# Tuning an antibody against a flavohemoprotein globin domain

The target is the globin domain of Bacillus subtilis flavohemoprotein.

Target sequence: MLDNKTIEIIKSTVPVLQQHGETITGRFYDRMFQDHPELLNIFNQTNQKKKTQRTALANAVIAAAANIDQLGNIIPVVKQIGHKHRSIGIKPEHYPIVGKYLLIAIKDVLGDAATPDIMQAWEKAYGVIADAFIGIEK

Starting antibody Fv, numbered sequentially along each chain: VH: QVQLVQSGAEVKKPGASVKVSCKAFGYTFTKYFIHWVRQAPGQGLEWVGWIYLISGETKYAQKFQGRVTMTRDTSISTAYMELSRLRSDDTAVYYCARLGLEGAILGMDVWGQGTMVTVSS VL: DIQMTQSPSSVSASVGDRVTIACRASQDVGDFLNWYQQRPGKAPQLLIYAADKLHSGVPSRFSGSGSGTDFTLTINSLQPEDFATYYCQQSRKGPHTFGGGTKLEIK

Predicted starting complex, target first:
Amino acid sequence: MLDNKTIEIIKSTVPVLQQHGETITGRFYDRMFQDHPELLNIFNQTNQKKKTQRTALANAVIAAAANIDQLGNIIPVVKQIGHKHRSIGIKPEHYPIVGKYLLIAIKDVLGDAATPDIMQAWEKAYGVIADAFIGIEK
Amino acid sequence: QVQLVQSGAEVKKPGASVKVSCKAFGYTFTKYFIHWVRQAPGQGLEWVGWIYLISGETKYAQKFQGRVTMTRDTSISTAYMELSRLRSDDTAVYYCARLGLEGAILGMDVWGQGTMVTVSS
Amino acid sequence: DIQMTQSPSSVSASVGDRVTIACRASQDVGDFLNWYQQRPGKAPQLLIYAADKLHSGVPSRFSGSGSGTDFTLTINSLQPEDFATYYCQQSRKGPHTFGGGTKLEIK
Repeated sequence: MLDNKTIEIIKSTVPVLQQHGETITGRFYDRMFQDHPELLNIFNQTNQKKKTQRTALANAVIAAAANIDQLGNIIPVVKQIGHKHRSIGIKPEHYPIVGKYLLIAIKDVLGDAATPDIMQAWEKAYGVIADAFIGIEK
Repeated sequence: QVQLVQSGAEVKKPGASVKVSCKAFGYTFTKYFIHWVRQAPGQGLEWVGWIYLISGETKYAQKFQGRVTMTRDTSISTAYMELSRLRSDDTAVYYCARLGLEGAILGMDVWGQGTMVTVSS
Repeated sequence: DIQMTQSPSSVSASVGDRVTIACRASQDVGDFLNWYQQRPGKAPQLLIYAADKLHSGVPSRFSGSGSGTDFTLTINSLQPEDFATYYCQQSRKGPHTFGGGTKLEIK
């Protein structure tokens, strides 16, 4: 579980990240697919019609983070999203890769405000959210 | 309503230290950075450093490293900048300014009125 | 450190004129570029953030443009209250450096 300082940091940064959701998503997918082209088939097949599914993933993580102190209230929704990811071929080992590139994109959007403390808080929060998507509870 | 109020002017001798306070009103203090910027008479703006108010993490400009300490007391919504081993070229107005992540503004949107620090023998 | 170079260092203009102020960064700062106005004896005030976005309450005669290394502040119909010094500042990477300032004199 996350300590109160980490929760406070996450909640204070969510507004700026919500306003830059499309930039985060774009940077995230561009870099991830450059380094991991094998993921293109999994994520492109789920987003064939348009880019709204890519935006939805980044927005879902940021929205979960906004409620990180009350994750129990949204656990059924988070687990349902995790089941949907598995049904399209997303595996538990993909979430560390997703996390790496999502954190890089967050850092890009924050510029110098991406302090070590803020980035460490987001790394911890992503771990909790990803575990919930996978269905690992602690 | 949103404002930053700084402590009053100071006159110091070379070698002394000064501690300037910056008290926040009308907003949630800890959701922001406090930046410190100084301006010598007739000169431009010079960045001194920032403090992240949730964690207390700091970053200082290289020329002040080892002489400046930035702290805060969240219970009274106040940030502090202490500059030691003062020299005559530290004579300046010292401003605090907040930088918030809210609304995607990565700029100093609220400034204190400034604190004149005069270093003379 | 990222150096910020403003030009001109001063400009004289009449009320109603269009004034442009240039700012150049020594490295790519993307859109992490802010503009401040400082009236004599007062603290600076944020005018423009993210290169081209007007801060709340700033008159629409002010505009910003540019990205990367070259930026411009424009005042389209100069008013008497615009007599001030203008600073650009990058927030991409610490230290947060300011340009040297541009003093705008009316008349």

All structures and binding effects described here come from computation rather than measurement.

Round 1. Q: Heavy-chain Ser55 rests against target Asp117 and hydrogen-bonds to it. What does Ser55Thr do?

A: Predicted affinity is about the same, so serine stays. Threonine touches target Ile9 and Asp117 but lacks the hydrogen bond, and heavy-chain Tyr52 loses its contacts with target Ile9 and Ser12. The gains and losses may simply cancel.

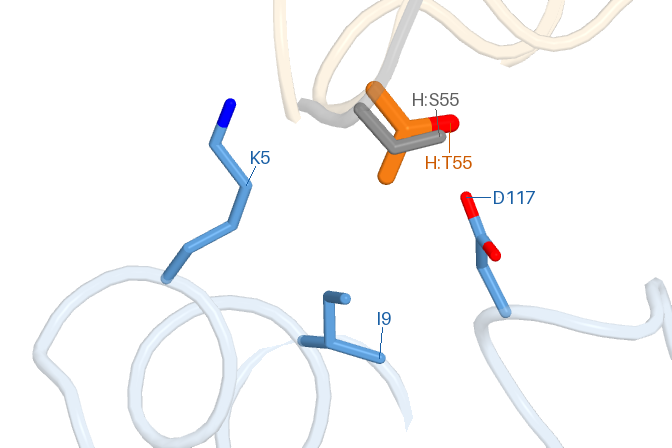
Heavy-chain Ser55Thr, with the old side chain in gray, the new one in orange, and target Lys5, Ile9 and Asp117 in blue. The close-ups each come from a single predicted structure, whose polar contacts are dashed; a bond that most other predictions lack is treated as absent in the text.

Round 2. Q: Heavy-chain Leu101, in CDR-H3, lies against target Thr13 and Val16. How does Leu101Phe fare?

A: The modelled interaction gets stronger, and the mutation is carried forward. Phenylalanine keeps both contacts and also reaches target Leu110, Ala113 and Ile118. Its broad ring probably fills a hydrophobic hollow that leucine only partly occupies.

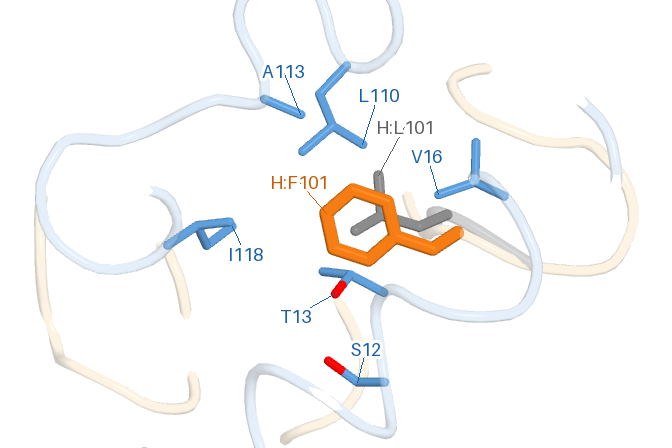
Heavy-chain Leu101Phe among target Thr13, Val16, Leu110, Ala113 and Ile118.

Round 3. Q: Light-chain Lys93, in CDR-L3, only grazes target Asp112. What happens with Lys93Tyr?

A: Predicted binding is essentially unchanged, and lysine remains. Tyrosine makes the same marginal contact with the aspartate. Neither a positive charge nor an aromatic ring seems to engage the target much from here.

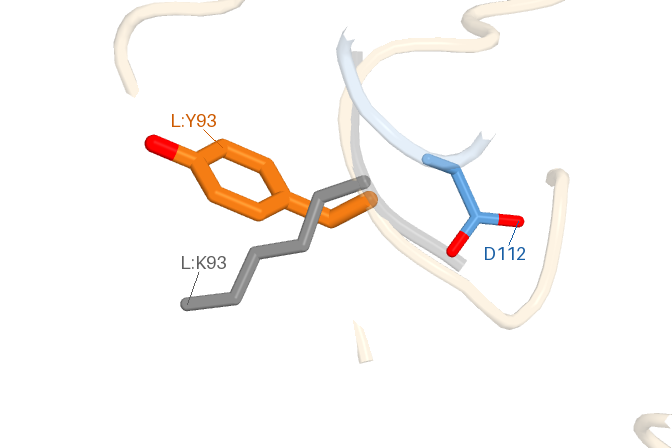
Light-chain Lys93Tyr near target Asp112.

Round 4. Q: Heavy-chain Glu57, in CDR-H2, touches target Thr115 and Asp117, hydrogen-bonding to the first and to the backbone of the second. What comes of Glu57Asp?

A: Predicted affinity is lower, so glutamate stays. Aspartate loses both hydrogen bonds and the packing, yet remains near the negative charge of target Asp117. One carbon shorter, it apparently suffers the repulsion without reaching the partners that compensate for it.

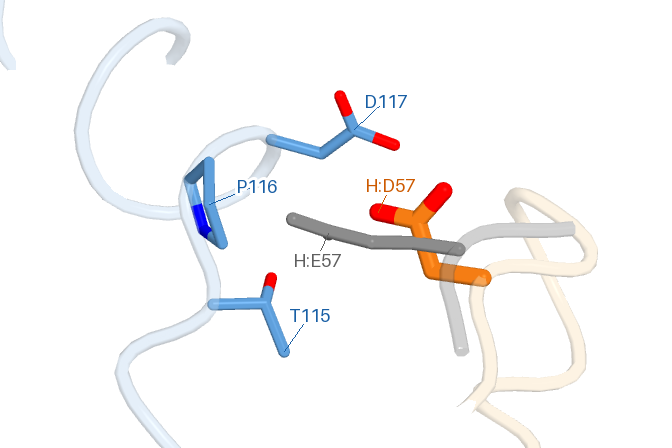
Heavy-chain Glu57Asp beside target Thr115, Pro116 and Asp117.

Round 5. Q: Light-chain Gly30, in CDR-L1, has no consistent contact with the target. What is the effect of Gly30Arg?

A: It is predicted to strengthen binding slightly, and joins the best design so far. Arginine lies against target Arg27 and Asp108 and hydrogen-bonds to the latter's backbone. The nearby positive charge of target Arg27 may offset part of the benefit.

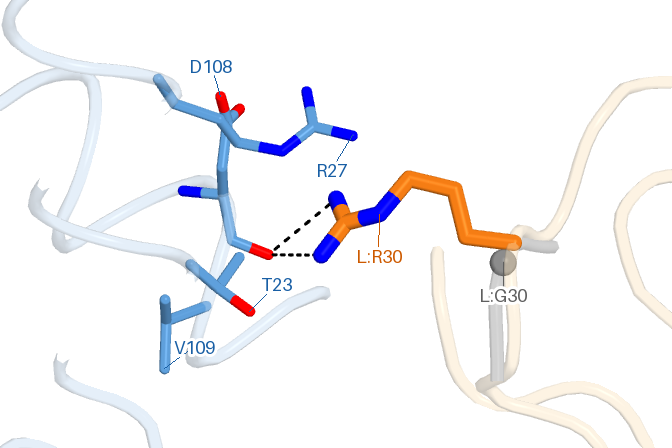
Light-chain Gly30Arg with target Thr23, Arg27, Asp108 and Val109.

Round 6. Q: Heavy-chain Ala104, in CDR-H3, touches target Val16. How does the design respond to Ala104Ile?

A: The modelled interaction gets weaker, and alanine is retained. Isoleucine touches target Gln19 as well as Val16, but heavy-chain Glu57 and light-chain Arg30 both lose packing against the target. The bulky, branched side chain may disturb the wider fit, since its own contacts do not explain the decline.

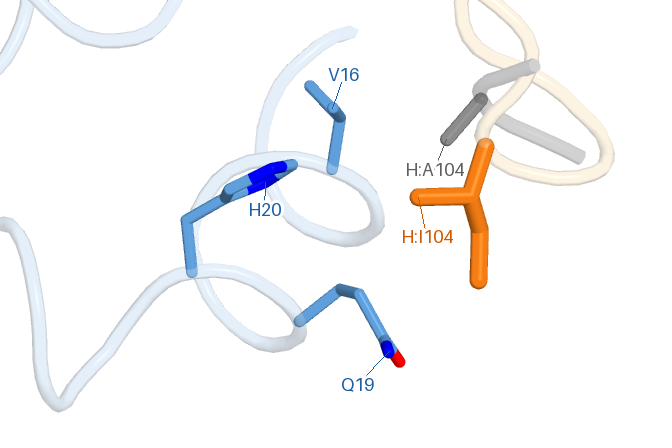
Heavy-chain Ala104Ile next to target Val16, Gln19 and His20.

Round 7. Q: Heavy-chain Gly107 makes no lasting target contact, while light-chain Ser91 shares a backbone-to-backbone hydrogen bond with target Asp112. What does the pair Gly107Ala/Ser91Asn do?

A: Predicted affinity hardly moves, and the pair is set aside. The alanine finds no steady partner on the target, and the asparagine keeps the same hydrogen bond. That fits an interaction made by the backbone, which need not depend on the side chain.

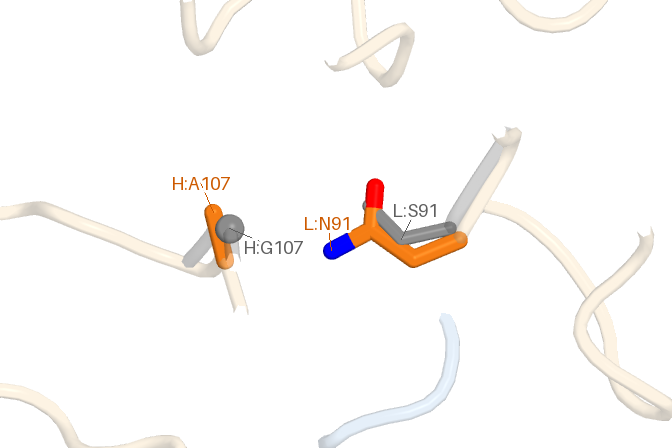
A close-up of heavy-chain Gly107Ala and light-chain Ser91Asn.

Round 8. Q: Heavy-chain Phe101 contacts target Thr13, Val16, Leu110, Ala113 and Ile118, and light-chain Phe32 covers target Val109, Leu110 and Gly111. What follows from Phe101Leu/Phe32Leu?

A: The pair is predicted to weaken binding, so both rings stay. Heavy-chain Leu101 holds on to target Thr13 alone, light-chain Leu32 merely brushes the surface, and light-chain Arg30 loses its hydrogen bond. Leucine is probably too small to replace the rings' packing. Round 2 supports this for heavy-chain position 101, but the light-chain mutation's share cannot be separated out.

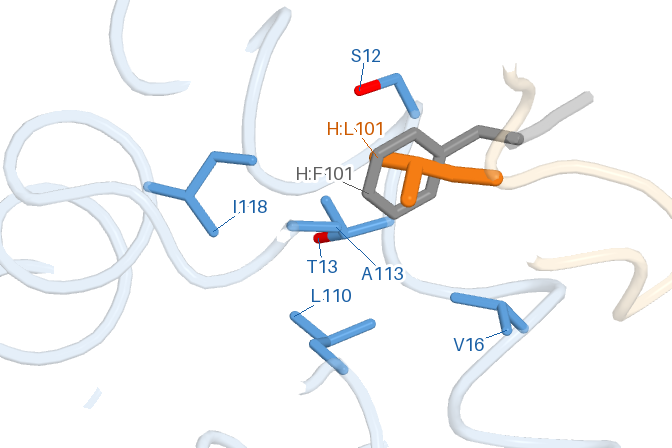
Heavy-chain Phe101Leu among target Thr13, Val16, Leu110, Ala113 and Ile118.

Round 9. Q: Light-chain His55, in CDR-L2, has no regular partner on the target. How does His55Gln fare?

A: The modelled interaction is about as strong as before, and histidine stays. Glutamine does not engage the target either, which likely explains the result, although a few contacts shift elsewhere.

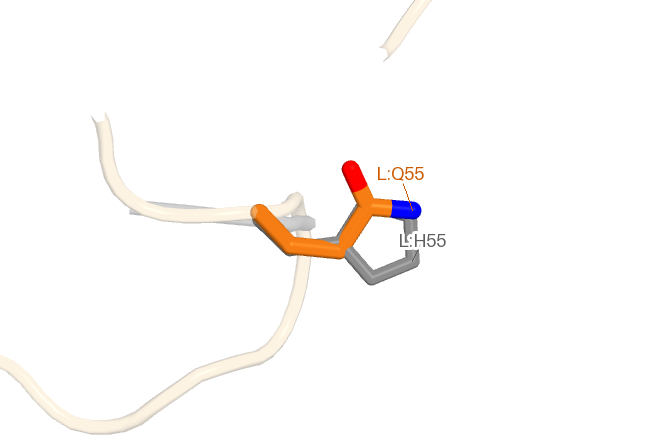
A close-up of light-chain His55Gln.

Round 10. Q: Heavy-chain Ile105, in CDR-H3, makes no consistent target contact, and light-chain Ser91 has its backbone hydrogen bond to target Asp112. What happens with Ile105Tyr/Ser91Asn?

A: Predicted affinity is slightly higher, and both mutations are carried forward. Tyrosine settles against target Val16, Gln19 and His20, while asparagine preserves the backbone bond. Nearby, heavy-chain Phe101 gains a contact with target Ser12 and a backbone hydrogen bond with target Val16, and heavy-chain Glu102 meets target Pro15. Closer packing of CDR-H3 along this helical surface is a plausible cause, though this round cannot assign credit to either mutation.

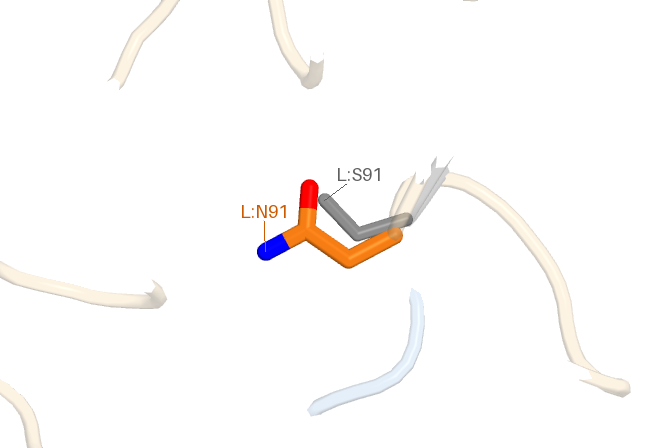
A close-up of light-chain Ser91Asn.

Round 11. Q: Heavy-chain Ser55, in CDR-H2, still touches and hydrogen-bonds to target Asp117. What does Ser55Thr do in the best design so far?

A: There is no appreciable change in predicted binding, and serine is kept. This time threonine preserves both the contact and the hydrogen bond. Its extra methyl group seems to offer little in either setting.

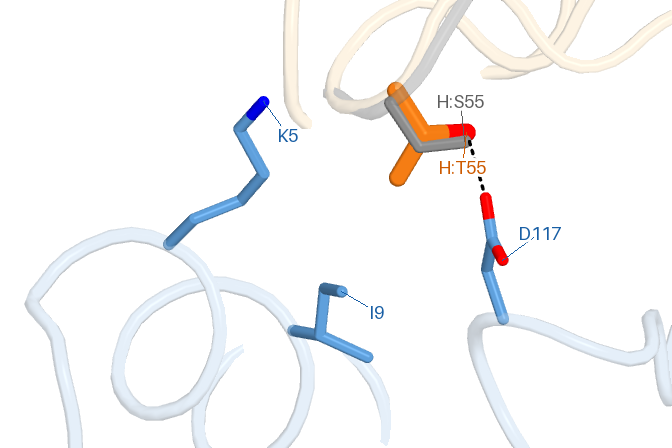
Heavy-chain Ser55Thr with target Lys5, Ile9 and Asp117.

Round 12. Q: Heavy-chain Tyr105 lies across target Val16, Gln19 and His20. What is the effect of Tyr105Leu?

A: Predicted affinity is lower, so tyrosine remains. Leucine touches target Val16 and Leu110 but gives up Gln19 and His20, and the contacts that heavy-chain Phe101 and Glu102 gained in round 10 disappear. Because light-chain Asn91 is still present, this suggests that the tyrosine supports that arrangement of the loop in a way neither leucine nor isoleucine does.

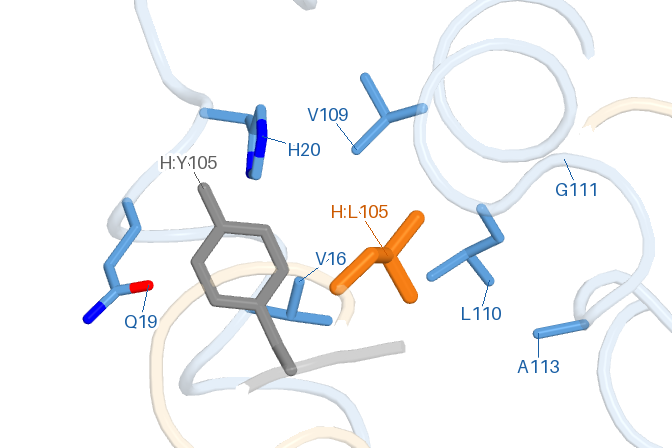
Heavy-chain Tyr105Leu near target Val16, Gln19, His20 and Leu110.

Round 13. Q: Light-chain Arg30 touches target Asp108 and hydrogen-bonds to its backbone, while sitting near the like charge of target Arg27. What comes of Arg30Tyr?

A: The modelled interaction gets weaker, and arginine stays. Tyrosine removes the repulsion and leans on target Arg27, but loses both interactions with target Asp108. That link, which glycine also lacks, appears to be worth the cost of neighboring positive charges.

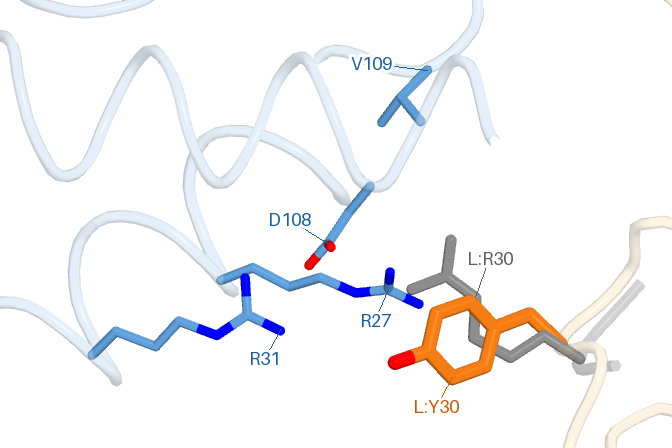
Light-chain Arg30Tyr beside target Arg27, Arg31, Asp108 and Val109.

Round 14. Q: Light-chain His96, in CDR-L3, rests against target Asp112 and hydrogen-bonds to it. How does the design respond to His96Val?

A: The mutation is predicted to strengthen binding and is kept. Valine scarcely reaches the aspartate, and light-chain Arg30 loses its packing against target Asp108, so the contacts do not explain the gain. One possibility is that a smaller side chain relieves crowding around an aspartate that already has other partners.

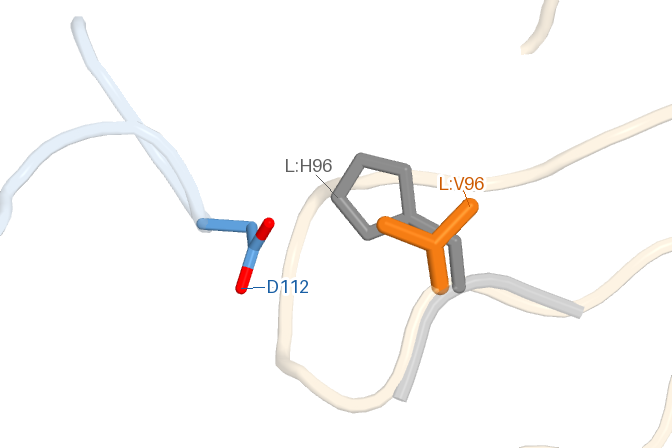
Light-chain His96Val near target Asp112.

The best design overall carries heavy-chain Leu101Phe/Ile105Tyr and light-chain Gly30Arg/Ser91Asn/His96Val. Its predicted affinity is far higher than that of the start, and its interface is modelled with confidence.

Final sequence: VH: QVQLVQSGAEVKKPGASVKVSCKAFGYTFTKYFIHWVRQAPGQGLEWVGWIYLISGETKYAQKFQGRVTMTRDTSISTAYMELSRLRSDDTAVYYCARLGFEGAYLGMDVWGQGTMVTVSS VL: DIQMTQSPSSVSASVGDRVTIACRASQDVRDFLNWYQQRPGKAPQLLIYAADKLHSGVPSRFSGSGSGTDFTLTINSLQPEDFATYYCQQNRKGPVTFGGGTKLEIK

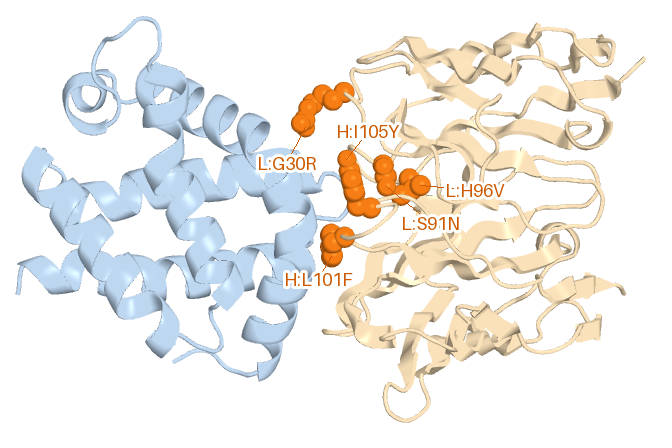
The whole final complex, with the target in pale blue, the binder in pale orange, and side chains that differ from the start as orange spheres.

What does this target want from a binder? The predictions favor aromatic rings in CDR-H3: heavy-chain Phe101 between target Val16, Leu110 and Ile118, and heavy-chain Tyr105 against target Val16, Gln19 and His20. Further packing comes from light-chain Phe32 and heavy-chain Phe33, Trp50, Tyr52 and Ile54, though none of these is varied on its own.

At the polar sites, the predictions favor reach. Heavy-chain Glu57 and light-chain Arg30 are long enough to hydrogen-bond to the target backbone at Asp117 and Asp108, respectively, despite like charges nearby. Serine and threonine serve about equally at heavy-chain position 55. Target Asp112 is held by a salt bridge from heavy-chain Lys59 and by hydrogen bonds with heavy-chain Trp50 and the CDR-L3 backbone, and beside it valine is preferred to histidine at light-chain position 96.

The predictions argue against shortening heavy-chain Glu57, replacing the CDR-H3 rings with leucine, enlarging heavy-chain Ala104 to isoleucine, or trading light-chain Arg30 for tyrosine.